Nanobody variants against a Brevibacillus YtkA-like protein

The target was a YtkA-like domain-containing protein from Brevibacillus. Its site consisted mainly of two loop segments, with a short stretch of strand.

Target sequence: MPKQQMKWLGWLGAIFLLLAVTGCGGSDKKAGNIELQATQDGYQAKLEIKPGIAGVNTYTVTITNDQAQAESGQGAVLHFEMPSMDTHGKSEKELKKKKEASWQESGPHIMMPGEWQSTLEWKDDQGKDHTFLYNYEIKE

Starting nanobody: QLQLVESGGGLVQAGGSMRLSCAASRNIENLEVGWHRQAPGKQRELVAKIYGEYPYYADSVKGRFTISRDNTKNTVYLQMNSLKVEDTAVYYCAAFDFDAAKAYWGQGTQVTVSS

Predicted complex (target, then binder):
């Protein structure tokens, strides 16, 4: 029977192209709130994680098109994982539409400090699927 | 220490259903708990897990398997419906404690799906 301790592998995942900008603000965002931007298919998707801790957070996604106009879309699912772990920490949350271009939900999907990767699966107004990738760190 | 003991395995015909149970020796409310499986000659793979009230499923079992738990009984369940021959494996109960960074494994229970 396997008794396995989780081994930490310090992998920098192969970060593809897209302008995944880790936008942790400086001193003006002292509450630990995390703001991330990702661009795909002409859309810009902002992901806010508040208060940005291991534990319960609120996740807010806002999508704008290439004309800087808000677009709601038809659905959003946020996936969570730790790239350094095999299967532990993987989860997902279907977000609820809050206003035209805002999607939000809460939960304990960031389960421990460390390096995290989130993937937003968003369906636009035409029903086409788009995927946005975010890499970020959760501190002790 | 945490002990995990699986039960409910056995022989079942394809298309059938089976429920696995995993009894934990202490409270599991704050643990990530779930099921892995290993078919002959293959690597162990995640089947399903649950943390808090948030389940996660491997693509191969989505829509057919349901994980649940009863914290008052320290028990984790795997309801397996629409079973296929490729579901034949030893199924292991597993738990992970994020605070201690420690994994716990059961001894496994055989599930055999015959055509």

Numbering runs sequentially along each chain and follows no antibody scheme. All structures and effects were model predictions, untested by experiment. Each mutant was built on and compared with the current lead, initially the starting nanobody.

Methionine in place of the binder's Tyr51, in CDR2, was predicted to be unfavorable for binding. The tyrosine had rested against target Met111, and the mutant could not be placed reliably. A flexible chain may have been a poor substitute for the flat ring.

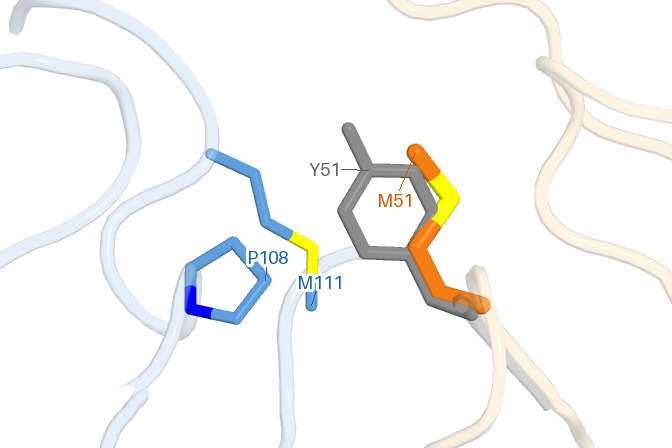
Methionine (orange) in place of binder Tyr51 (gray), with target Pro108 and Met111 in blue. Here and below, any dashes link polar atoms that lie close in one sampled model; a bond that most other predictions lack is treated as absent in the text.

Valine in place of Tyr56, also in the binder's CDR2, was expected to lower affinity. Tyr56 had lain against target Lys90 and Ser91, which the short, branched valine perhaps could not reach. No dependable binding mode emerged.

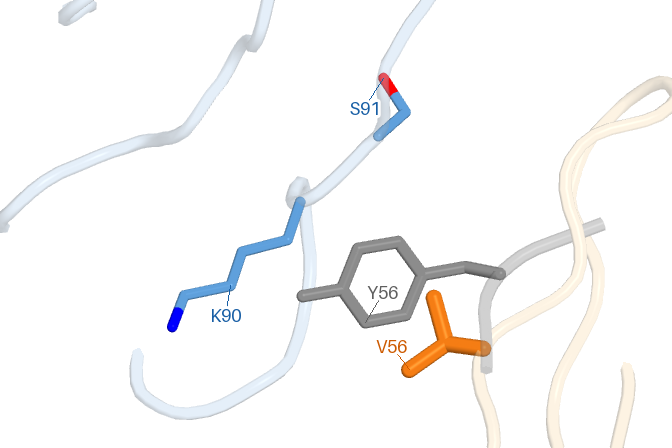
Valine in place of binder Tyr56, with target Lys90 and Ser91.

Logged glycine in place of binder Tyr54, in CDR2. Predicted affinity: worsened. The ring had touched target Lys93, Pro108 and His109, and without it the docking was uncertain. Glycine offers no side chain for packing and may also have loosened the loop.

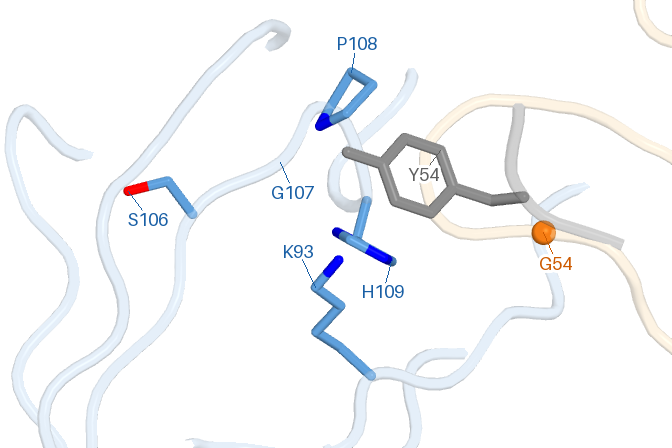
Glycine in place of binder Tyr54, overlaid on the earlier pose, with target Lys93, Pro108 and His109.

Histidine in place of binder Glu32, in CDR1, seemed unfavorable to modelled binding. Glutamate had hydrogen-bonded to target His88 and the backbone of Gly89. The mutant's position was unresolved, but an imidazole probably could not reproduce the carboxylate's bonds. The starting nanobody remained the current lead.

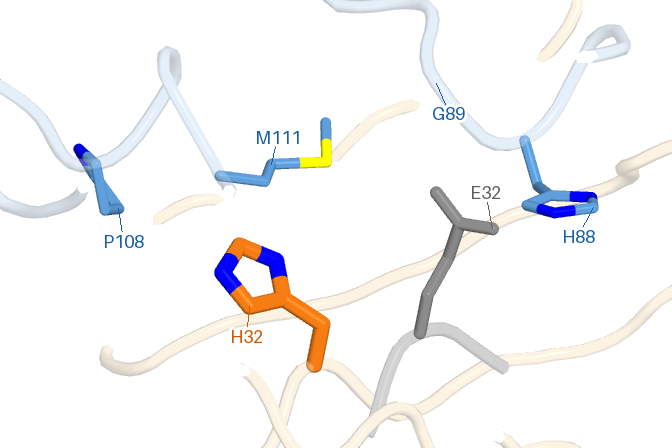
Histidine in place of binder Glu32, with target His88 and Gly89.

With leucine in place of binder Tyr54, the target was predicted to be engaged better than by the current lead. Leucine kept the contact with target His109 and traded Lys93 and Pro108 for Ser91, while binder Tyr56 picked up target Glu92. A smaller hydrophobic group may have let CDR2 settle more comfortably. The swap was carried forward.

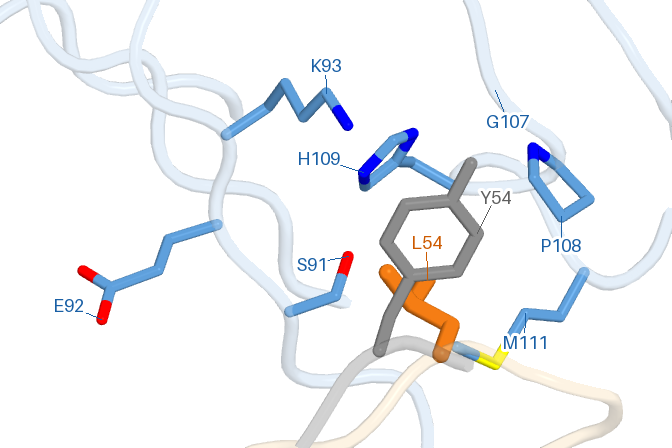
Leucine in place of binder Tyr54, with target Ser91, Lys93, Pro108 and His109.

The mutant with methionine in place of Tyr56 behaved in the model as a severely compromised binder. The ring had spanned target Lys90, Ser91 and Glu92, and no convincing complex formed without it. Length and hydrophobicity alone were apparently insufficient.

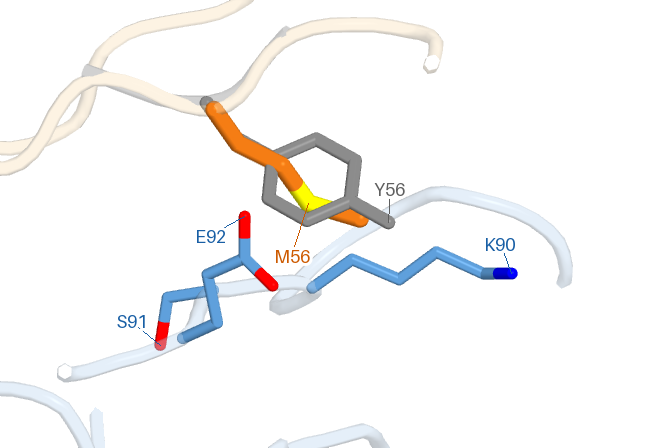
Methionine in place of binder Tyr56, overlaid on the earlier pose, with target Lys90, Ser91 and Glu92.

Aspartate in place of binder Ala103, in CDR3, was computed to be favorable for binding. Alanine had made no lasting contact, whereas aspartate hydrogen-bonded to target His88, already a partner of binder Glu32. Carboxylates are good acceptors for a histidine's ring NH, and this bond plausibly outweighed the loss of binder Tyr56's contact with target Glu92. Asp103 joined Leu54 in the current lead.

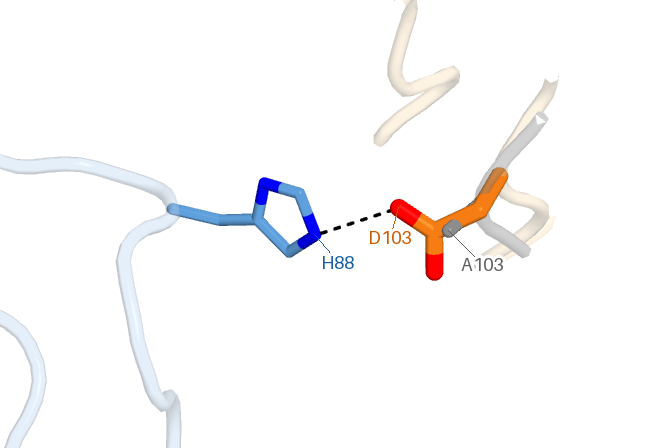
Aspartate in place of binder Ala103, with target His88.

Serine in place of binder Tyr56 was expected to lower affinity sharply. Packing against target Lys90 and Ser91 gave way to an ill-defined complex. Serine retains a hydroxyl, which suggested that the ring, or the reach it provides, was what mattered.

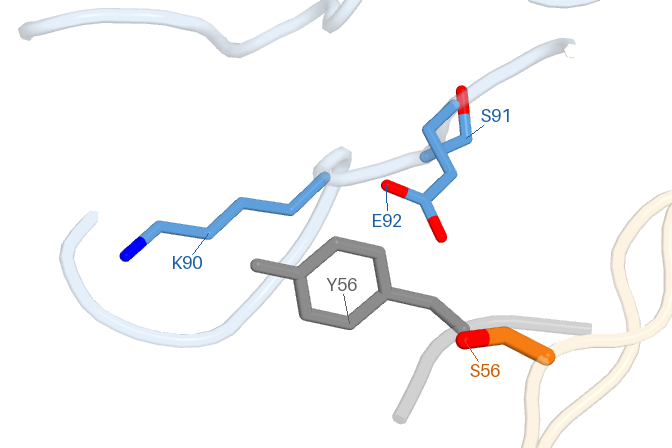
Serine in place of binder Tyr56, with target Lys90, Ser91 and Glu92.

Logged glutamate in place of binder Tyr51. Predicted affinity: greatly worsened. The mutant had no reliable placement. A charged group is likely a poor partner for the nonpolar target Met111, and glutamate, like methionine earlier, lacked the ring that had covered it.

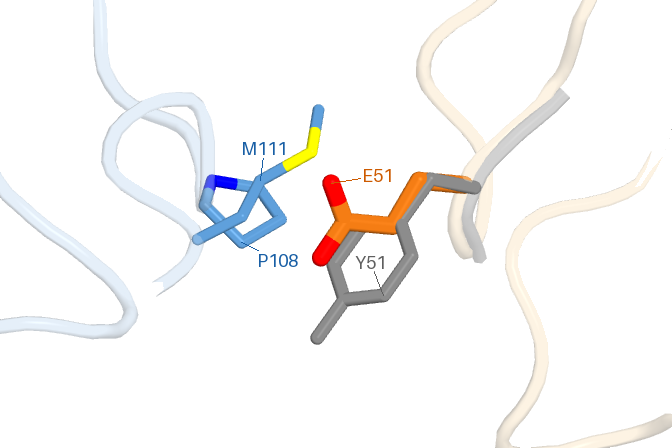
Glutamate in place of binder Tyr51, overlaid on the earlier pose, with target Pro108 and Met111.

Histidine in place of Phe96, in the current lead's CDR3, seemed strongly unfavorable to computed binding. Phenylalanine had pressed against target Met85 and His88, and the mutant found no clear orientation. Histidine is aromatic too, but was presumably too polar or too small for this patch.

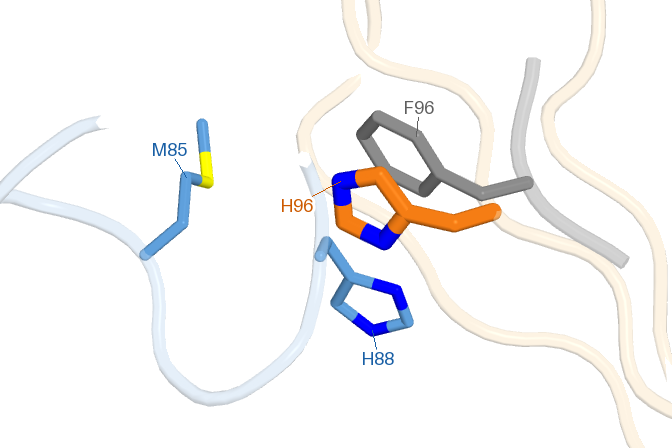
Histidine in place of binder Phe96, with target Met85 and His88.

With histidine in place of binder Glu32, now alongside Leu54 and Asp103, predicted engagement was far worse than for the current lead. Glutamate had both leaned on and hydrogen-bonded to target His88 while holding the Gly89 backbone. The complex was again uncertain, so binder Asp103 apparently could not stand in for it.

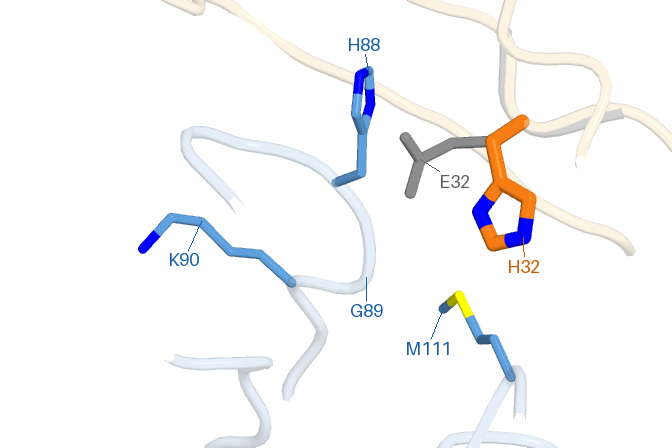
Histidine in place of binder Glu32, overlaid on the earlier pose, with target His88 and Gly89.

The mutant with serine in place of Phe96 was modelled as a much weaker binder, with no trustworthy bound arrangement. Together with the histidine result, this suggested that target Met85 and His88 needed a large nonpolar face opposite them.

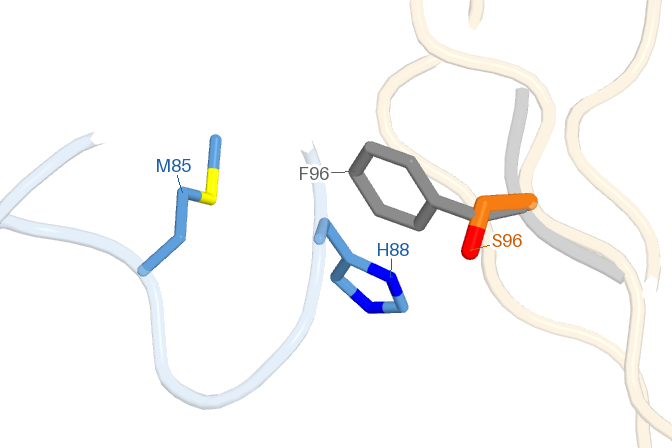
Serine in place of binder Phe96, overlaid on the earlier pose, with target Met85 and His88.

Asparagine in place of binder Lys49, in CDR2, was predicted to be favorable for binding. It preserved the hydrogen bond to the backbone of target Thr87 and gave up the contact with target Lys90, while the binder's framework His36 came to rest on Thr87. Removing a positive charge beside a target lysine may have helped, as may the shorter side chain. This mutant became the current lead.

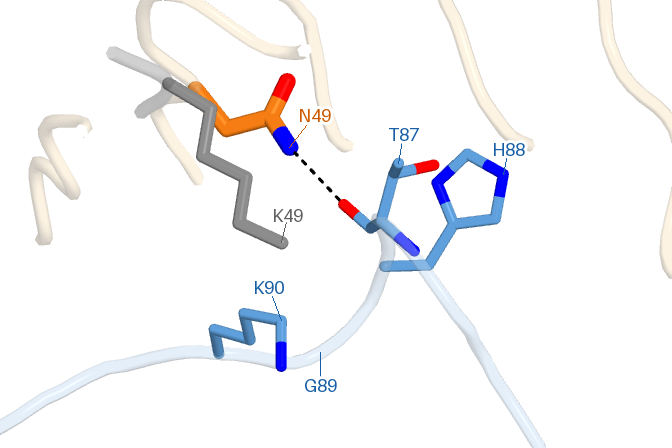
Asparagine in place of binder Lys49, with target Thr87 and Lys90.

Tyrosine in place of binder Leu54, a reversion, was expected to lower affinity. Leucine by then sat against target Pro108 and His109; tyrosine kept both and added Lys93. The contacts therefore did not explain the result, though it agreed with the earlier comparison. Leucine stayed.

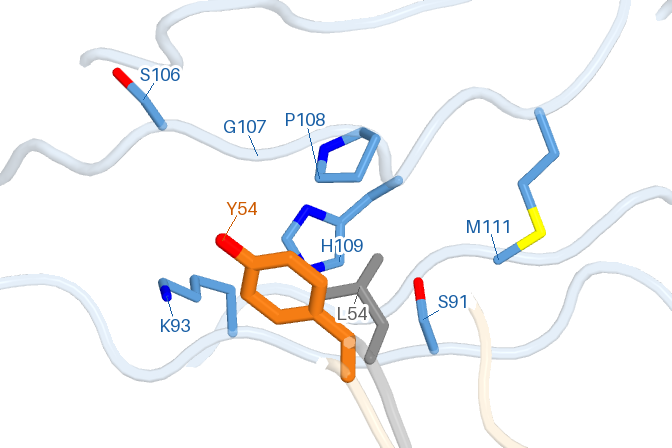
Tyrosine in place of binder Leu54, with target Lys93, Pro108 and His109.

Logged aspartate in place of binder Tyr56. Predicted affinity: much worse. Tyrosine had been lying against target Lys90, and the mutant could not be docked with confidence. An opposite charge apparently did not make up for a ring against the lysine.

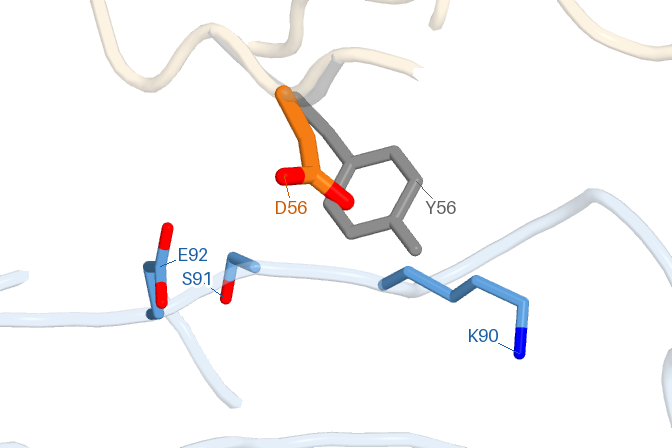
Aspartate in place of binder Tyr56, overlaid on the earlier pose, with target Lys90, Ser91 and Glu92.

The best design carried asparagine in place of Lys49, leucine in place of Tyr54 and aspartate in place of Ala103. It was predicted to bind far better than the start, with a confidently modelled interface.

Final nanobody: QLQLVESGGGLVQAGGSMRLSCAASRNIENLEVGWHRQAPGKQRELVANIYGELPYYADSVKGRFTISRDNTKNTVYLQMNSLKVEDTAVYYCAAFDFDAAKDYWGQGTQVTVSS

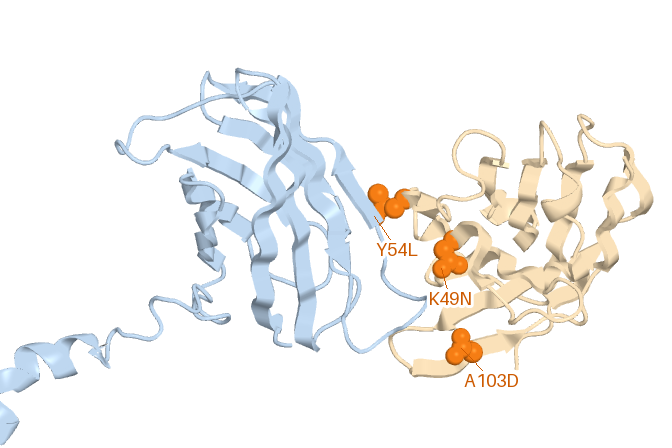
The final complex, with the target pale blue, the binder pale orange and the changed side chains as orange spheres.

Overall, the predictions favored a binder that surrounded target His88, with carboxylates at binder positions 32 and 103 for hydrogen bonds and phenylalanine at 96 for packing. In CDR2 they favored tyrosine at 51 against target Met111, tyrosine at 56 against target Lys90, a medium-sized hydrophobe such as leucine at 54 beside target His109, and neutral asparagine at 49 bonding to the backbone of target Thr87.

Other modelled contacts were never probed by a swap: binder Phe98 covered target His88, Gly89, Met111 and Met112, framework His36 and Leu46 met target Thr87, and framework Lys62 formed a salt bridge with target Glu92. The predictions argued against giving up the binder's rings at 51 and 56, putting small or polar residues at 96, replacing Glu32 with histidine, or leaving position 54 without a side chain.